# Shaping a nanobody against pyridoxamine 5'-phosphate oxidase

A phenylalanine projecting from a helix marks this site on pyridoxamine 5'-phosphate oxidase from Streptomycetaceae. Around it lie leucines, alanines, threonines and several charged residues. All structures and binding outcomes here are computed rather than measured.

Target sequence: MEETSGTQDAGGPAEGAARAGCPDGIRRALAEHTTVTLAYADEDGPQACAVLYAAGTTPDGAPALYFVTAAHTRHGRALGRPGARAAFTVQRDGQEWSGLRGVQGRGGCRPLSGAERDAGWRAYTARFPFVAADDRLRAALERTALWELRPDWLRLIDNAQGFGHKEEWGV

Starting nanobody: EVQLVESGGGLVQPGRSLTLSCAASGSDFRFHPMGWYRQAPGKQRELVAAILLEFEIYADSVKGRFTISRDNAKNSIYLQMNSLRPEDTALYYCARAETVSKTKKYWGQGTQVTVSS

Predicted complex (target, then binder):
């Protein structure tokens, strides 16, 4: 568990159960990138990999990250296990320390099917229009599972708003 | 800013093999789709093979004979062409697609492959 002793998710708004919305600042930061570094564990210990992703939003306003990978990759095998979780970061390379900006998070991973896959695929192809440029490429990618990482915790770090500035969201 | 340089073309007899190479500039090589296209005289440029992430895609006319591969350490892709036929004669181009654009590609200058007795 990553939660710092000084940060309390229970200290969020006093409103009713419908207050699960992810702040716009975090949503925009997630949408700024195309590559996410996933962190996960397998029998060899901690592992990390980078994949192309598209940010999306569920009907309830919760964030989702969609990505394509084959089940036979190291991360596909690890994340294909029931209940699999990953942590992740997104950020731009080459930032000055005084302007560091990025998102870290964690959540469950699963391949999608049916209507959920169709919705995620629309987000993915909107982010990566090159997929639609060739019918063979689209068909090959559509035969591969579309995956969802559903964050249950997110932290935006944005030093441009003041050194150490952070925004958090969680369920 | 992205430059692609093909090599390995030449004149070969039917049934022989060639390997094409494409060296790419840039630090983002791993995350972009790369591919080989060809254009025979009087014909439109067509996709021969592409590699994206862990996927390889081939035109029907070359399946089983051609193999694309990627070497991320050398920022290069290769096209192994076996059992060459006269209809494989074409100018072969290396291309890199932009992931955030439907149409934008970077192209090399091309390398000629001629299959003839």
């Amino acid at each position: 568990m990553e939660e710092t002793s000084g940060t309390q998710d229970a200290g969020g708004p006093a409103e009713g159960a419908a207050r699960a919305g992810c702040p716009d600042g975090i949503r925009r930061a997630l949408a700024e990138h195309t590559t996410v570094t996933l962190a996960y564990a397998d029998e060899d210990g901690p592992q990390a990999c980078a994949v192309l992703y598209a940010a999306g939003t569920t009907p309830d306003g919760a964030p989702a990250l969609y990505f394509v990978t084959a089940a036979h990759t190291r991360h596909g095998r690890a994340l294909g296990r029931p209940g699999a979780r990953a942590a992740f970061t997104v950020q731009r390379d080459g930032q000055e320390w005084s302007g560091l900006r990025g998102v870290q998070g964690r959540g469950g991973c699963r391949p999608l099917s049916g209507a959920e896959r169709d919705a995620g695929w629309r987000a993915y192809t909107a982010r990566f229009p090159f997929v639609a440029a060739d019918d063979r490429l689209r068909a090959a990618l559509e035969r591969t599972a579309l995956w969802e990482l559903r964050p249950d915790w997110l932290r935006l770090i944005d030093n441009a708003q003041g050194f150490g500035h952070k925004e958090e969201w969680g369920v | 800013e992205v430059q692609l340089v093909e090599s390995g073309g030449g004149l070969v007899q039917p049934g022989r093999s060639l390997t094409l190479s494409c060296a790419a500039s840039g630090s983002d090589f791993r995350f972009h789709p790369m591919g080989w296209y060809r254009q025979a005289p009087g014909k439109q440029r067509e996709l021969v093979a592409a590699i994206l992430l862990e996927f390889e895609i081939y035109a029907d006319s070359v399946k089983g004979r051609f193999t694309i591969s990627r070497d991320n350490a050398k920022n290069s892709i290769y096209l192994q062409m076996n059992s060459l036929r006269p209809e494989d004669t074409a100018l072969y181009y290396c291309a890199r697609a932009e992931t955030v654009s439907k149409t934008k590609k970077y192209w090399g200058q091309g390398t000629q492959v001629t299959v003839s007795s």

Numbering runs sequentially along each chain, without an antibody scheme. Each design is made from the incumbent, the best so far, and compared with it.

## E98K and V100P

In binder CDR3, Glu98 grazes target Phe130, while Val100 brushes target Thr34, Arg127 and Pro129. What do lysine and proline do in their places?

Result: Predicted affinity falls steeply, and the starting design stays. No reliable pose emerges. Charge reversal or a constrained backbone could be responsible, but the pair does not separate them.

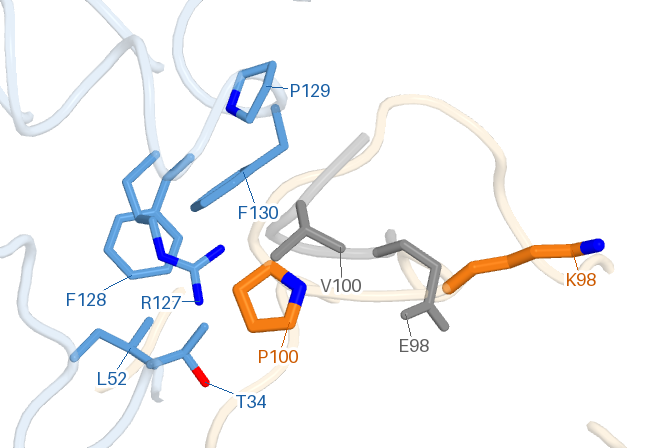
E98K and V100P on the earlier pose near target Thr34, Arg127, Pro129 and Phe130, with old side chains gray, new ones orange and target residues blue. Throughout, dashed lines are the polar contacts of just the one model drawn; a bond that most other predictions lack is treated as absent in the text.

## E54R

Binder Glu54, in CDR2, rests against target Thr69 and Ala70, hydrogen bonding to the threonine and to the alanine's backbone. How does arginine compare?

Result: The design scores far below the incumbent and is dropped. Its placement is uncertain, but arginine probably cannot replace glutamate as a hydrogen bond acceptor.

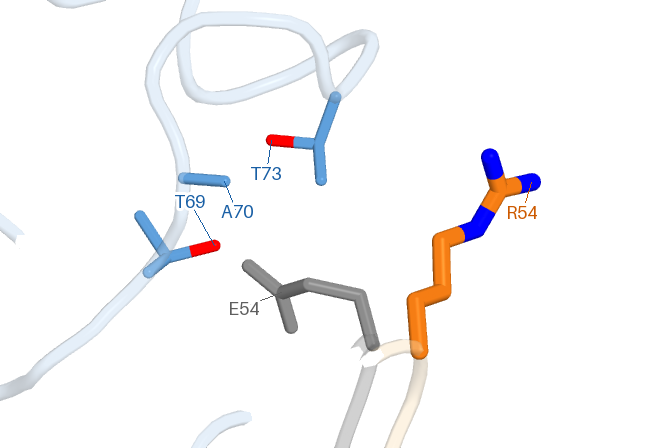
E54R on the earlier pose, beside target Thr69, Ala70 and Thr73.

## P33R

Binder Pro33, in CDR1, lies against target Phe130. What happens with arginine here?

Result: Predicted binding is greatly reduced, so proline stays. The complex cannot be modelled confidently. A long, charged side chain likely suits the aromatic surface less than proline's compact ring.

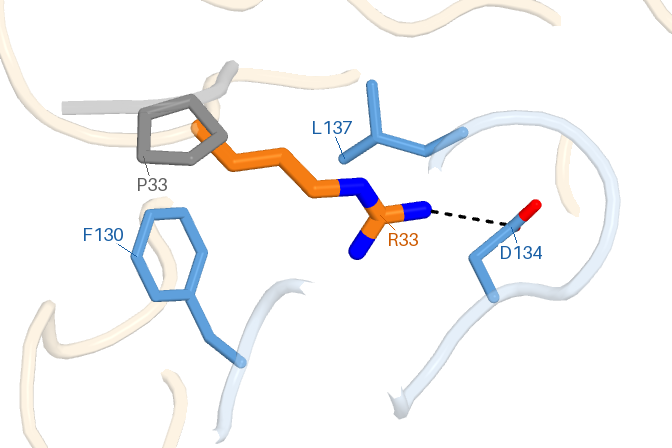
P33R with target Phe130, Asp134 and Leu137.

## I57E and S101T

Binder Ile57, in CDR2, contacts target Arg136, Leu137 and Ala140, and Ser101, in CDR3, shares a backbone hydrogen bond with target Phe130. What if they become glutamate and threonine?

Result: Predicted affinity is much lower, and the pair is discarded. There is no dependable pose. A charge against nonpolar helix residues is a plausible cause, though this design alone cannot assign blame.

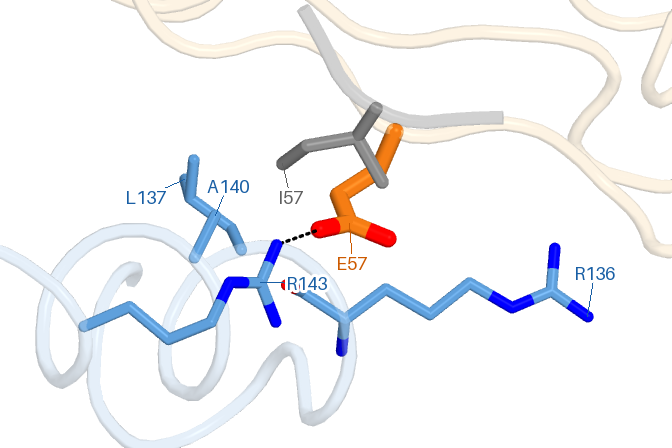
I57E with target Arg136, Leu137, Ala140 and Arg143.

## L53Y

Binder Leu53, in CDR2, only skims target Val68. What does a larger tyrosine do?

Result: Predicted binding is essentially unchanged, and leucine is retained. Tyrosine hydrogen bonds to the backbone of target Leu52, perhaps only repaying the cost of removing water from those groups.

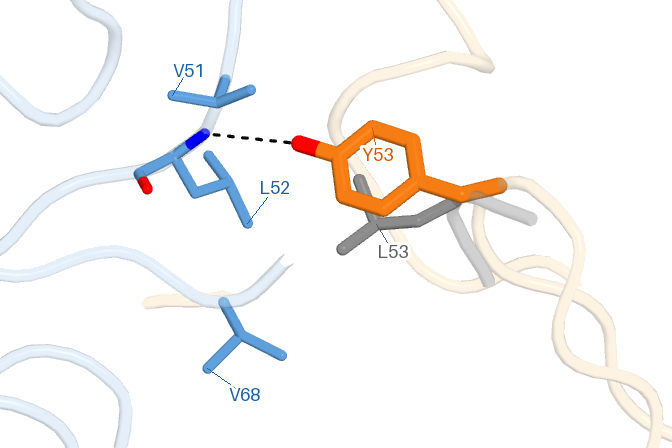
L53Y with target Val51, Leu52 and Val68.

## K102V

Binder Lys102, in CDR3, leans on target Ala132 and Ala133. How does valine fare there?

Result: The mutation is expected to reduce affinity and is left out. With no trustworthy pose, one possibility is that short, branched valine lacks lysine's reach and flexibility.

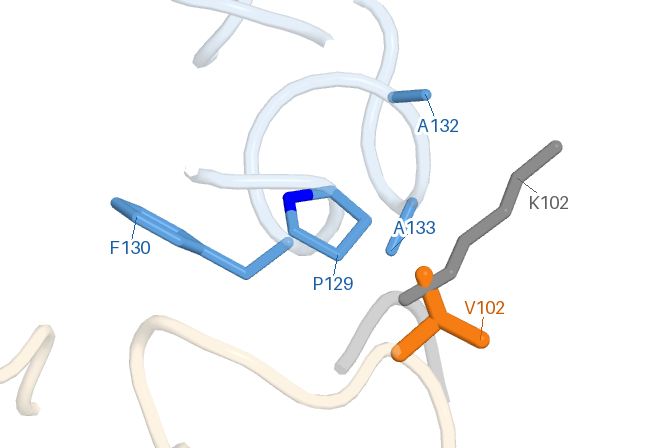
K102V with target Pro129, Phe130, Ala132 and Ala133.

## S101T

Binder Ser101 bonds backbone to backbone with target Phe130. What does threonine do on its own?

Result: Predicted affinity rises sharply, making this the incumbent. The nanobody shifts, and Thr101 gives up that bond, only brushing target Thr34, Arg127 and Pro129. Framework Tyr37 now touches and hydrogen bonds to target Asp134, and binder Leu53 meets target Ala50. Binder Phe31 leaves target Thr35, and binder Thr99 leaves target Phe128.

The added methyl group seems to act by reseating the binder. This also points to I57E as the liability in the earlier pair.

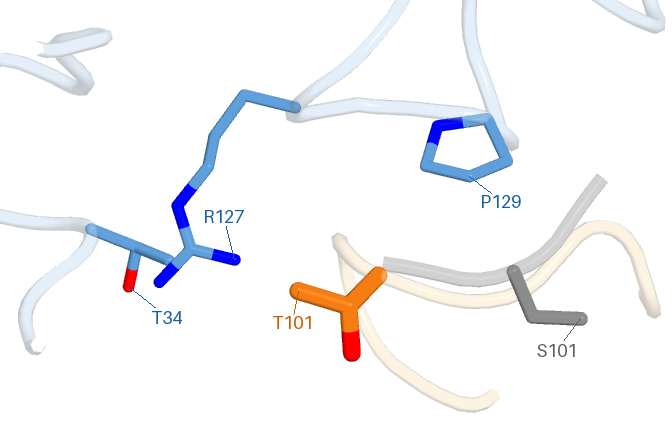
S101T with target Thr34, Arg127 and Pro129.

## P33L and V100P

In the new incumbent, binder Pro33 still meets target Phe130, while binder Val100 nestles among target Thr34, Leu52, Phe128 and Phe130. What follows from leucine at 33 and proline at 100?

Result: The design scores far below the incumbent, and neither mutation is kept. No clear pose is found. Either change could disturb the packing around target Phe130.

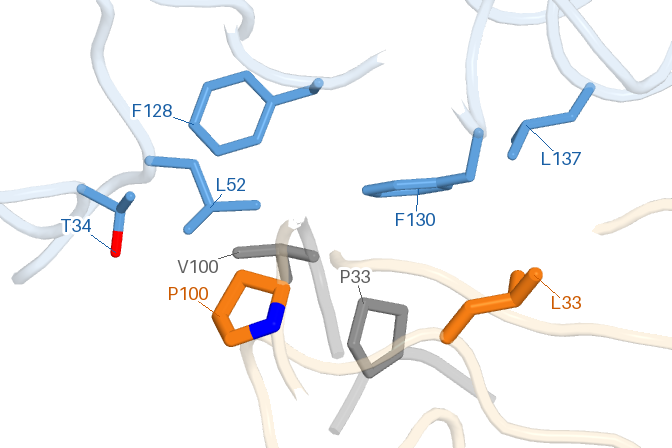
P33L and V100P with target Thr34, Leu52, Phe128, Phe130 and Leu137.

## F29I and P33L

Binder Phe29, in CDR1, has no stable target contact, whereas binder Pro33 touches target Phe130. What if they become isoleucine and leucine?

Result: Predicted affinity falls a long way, and the incumbent stands. The pose is unresolved. Every tested replacement of Pro33 accompanies a large loss, suggesting that its ring matters, although P33L is never tested alone.

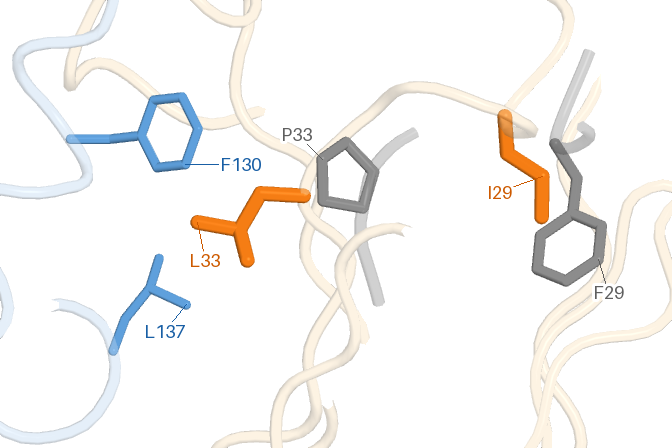
F29I and P33L with target Phe130 and Leu137.

## L52V

The binder's own Leu52, in CDR2, sits against target Phe130. What comes of shortening it to valine?

Result: Predicted affinity is lower, so valine is passed over. It touches target Phe130 and Leu137, but the pose moves. Binder Phe31 gains target Ala50, Val51 and Leu52, while framework Tyr37 loses target Asp134 and framework Leu47 loses target Leu137. The framework contacts may be worth more than their replacements.

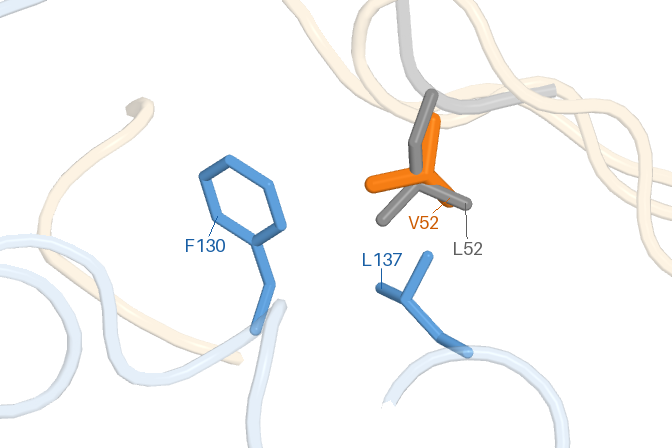
L52V with target Phe130 and Leu137, the old binder laid onto the new pose.

## I57A

Binder Ile57 now covers target Leu137, Ala140 and Leu141. How does alanine compare?

Result: Predicted binding is strongly reduced, and isoleucine stays. Alanine contacts target Arg136 in a shifted pose. Binder Phe31 picks up contacts on the target's strands, but binder Tyr37, Leu47 and Leu53 lose packing against target Asp134, Leu137 and Ala50, respectively. A lone methyl group is probably too small for this hydrophobic patch.

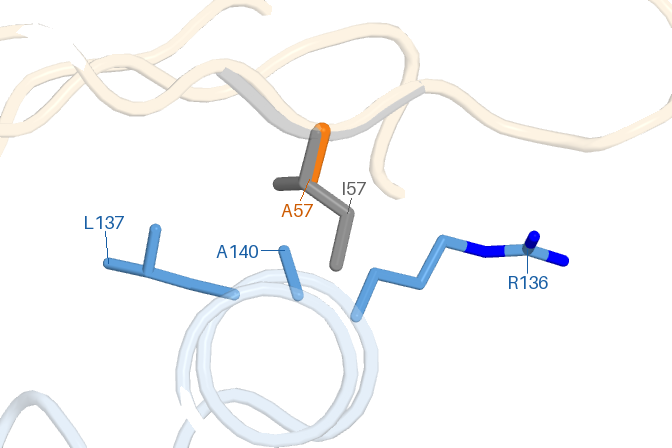
I57A with target Arg136, Leu137 and Ala140, the old binder laid onto the new pose.

## L52I

Binder Leu52 contacts target Phe130. What does isoleucine, equal in size but differently branched, do there?

Result: This mutation is expected to enhance affinity and joins S101T in the incumbent. Isoleucine keeps target Phe130 and adds target Leu52, although binder Phe55 loses target Ala70. Since valine branches similarly yet scores below leucine, the gain likely needs both shape and length.

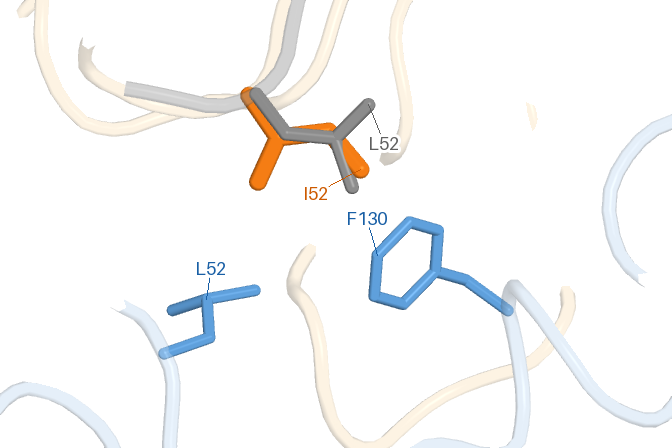
Binder mutation L52I with target Leu52 and Phe130.

## F31L

Binder Phe31, in CDR1, makes no consistent target contact in this incumbent. What changes with leucine?

Result: Predicted affinity stays about level, and phenylalanine remains. Leucine finds no steady partner either, which may explain the tolerance. Binder Phe55 regains target Ala70 without evident benefit.

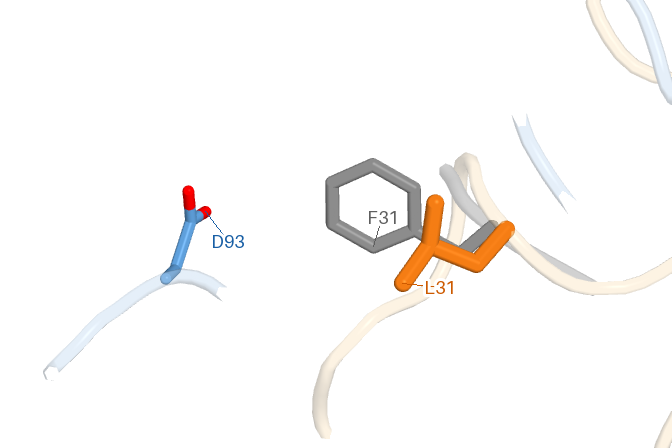
F31L with target Asp93.

## V100P

Binder Val100 fits against target Thr34, Leu52, Phe128 and Phe130. What is the effect of proline alone?

Result: Predicted affinity is far lower, so valine is kept. Proline retains only target Phe128, and binder Ala97 loses target Phe130. Binder Glu46 gains a salt bridge to target Arg136, but binder Lys63 approaches the like-charged target Arg143. Proline probably distorts CDR3 and spoils its hydrophobic fit, which could also account for both earlier pairs containing it.

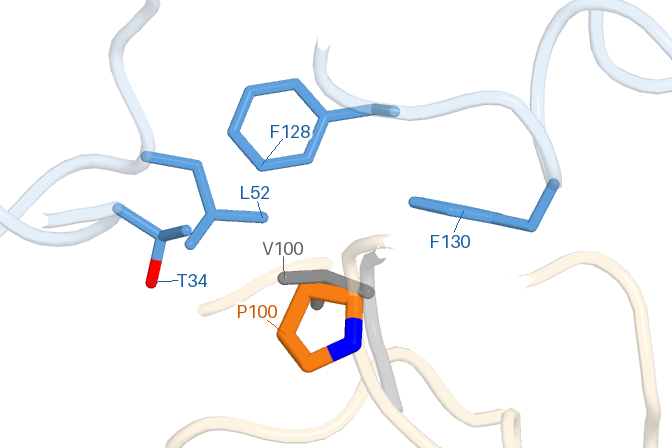
V100P with target Thr34, Leu52, Phe128 and Phe130.

## I57V and T103A

Binder Ile57 touches target Ala140 and Leu141, and Thr103, in CDR3, touches target Pro129 and Ala133. What if they shrink to valine and alanine?

Result: Predicted binding is improved, and both mutations enter the incumbent. Val57 preserves isoleucine's contacts, while Ala103 only grazes target Pro129, Phe130 and Ala133. Binder Ile52 now reaches target Leu141, and binder Lys105 hydrogen bonds to the backbone of target Phe130. Less bulk may let the surfaces settle closer, but neither mutation can be credited separately.

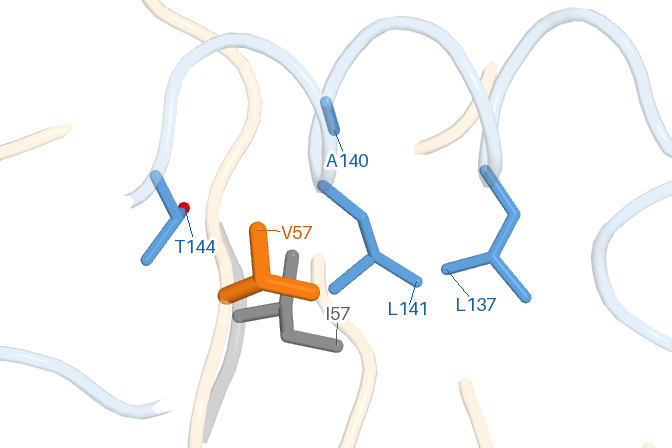
I57V with target Leu137, Ala140, Leu141 and Thr144.

## K102Y

Binder Lys102 now forms a backbone-to-backbone hydrogen bond with target Phe130. How does tyrosine fare?

Result: The design scores far below the incumbent, so lysine remains. No convincing pose emerges, and a backbone bond does not by itself explain a side-chain preference. As valine also reduces predicted affinity, lysine's flexibility or charge may matter.

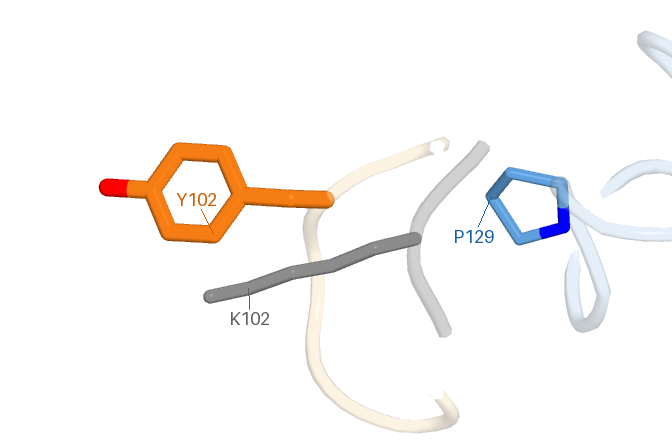
K102Y on the earlier pose, near target Pro129.

## Which design is best overall?

The best design carries L52I, I57V, S101T and T103A. Its predicted affinity is far higher than that of the starting nanobody, and its interface is modelled with confidence.

Final nanobody: EVQLVESGGGLVQPGRSLTLSCAASGSDFRFHPMGWYRQAPGKQRELVAAIILEFEVYADSVKGRFTISRDNAKNSIYLQMNSLRPEDTALYYCARAETVTKAKKYWGQGTQVTVSS

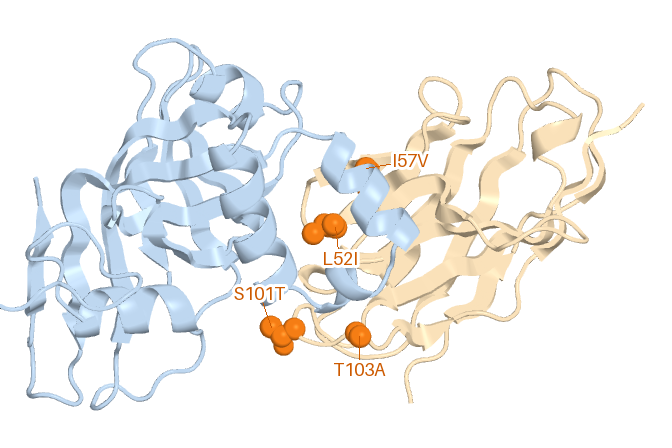
The final complex, with the target pale blue, the binder pale orange and side chains that differ from the start as orange spheres.

## What does this target want from a binder?

The predictions favor compact, nonpolar side chains around target Phe130, supplied by binder Pro33, Ile52, Ala97 and Val100. Binder Lys102 and Lys105 hydrogen bond to that same residue's backbone. Threonine is favored at binder position 101, apparently for the pose it brings.

CDR2 extends the hydrophobic surface. Its Leu53 lies along target Ala50 to Leu52, its Phe55 spans target Val68 to Ala70, Leu141 and Thr144, and a branched aliphatic residue at 57 covers target Ala140 and Leu141. Framework Leu47 adds packing against target Arg136 and Leu137.

The target's charged residues take polar partners in the model, though these are not tested by mutation. Binder Tyr37 and Lys105 engage target Asp134, binder Gln44 hydrogen bonds to target Arg136, and binder Asp60 forms a salt bridge with target Arg143.

In the binder, the predictions argue against replacing Pro33, and against proline at 100, valine at 52, arginine at 54, alanine or probably glutamate at 57, and valine or tyrosine at 102. They favor small adjustments of shape that preserve both the packing around target Phe130 and the framework contacts.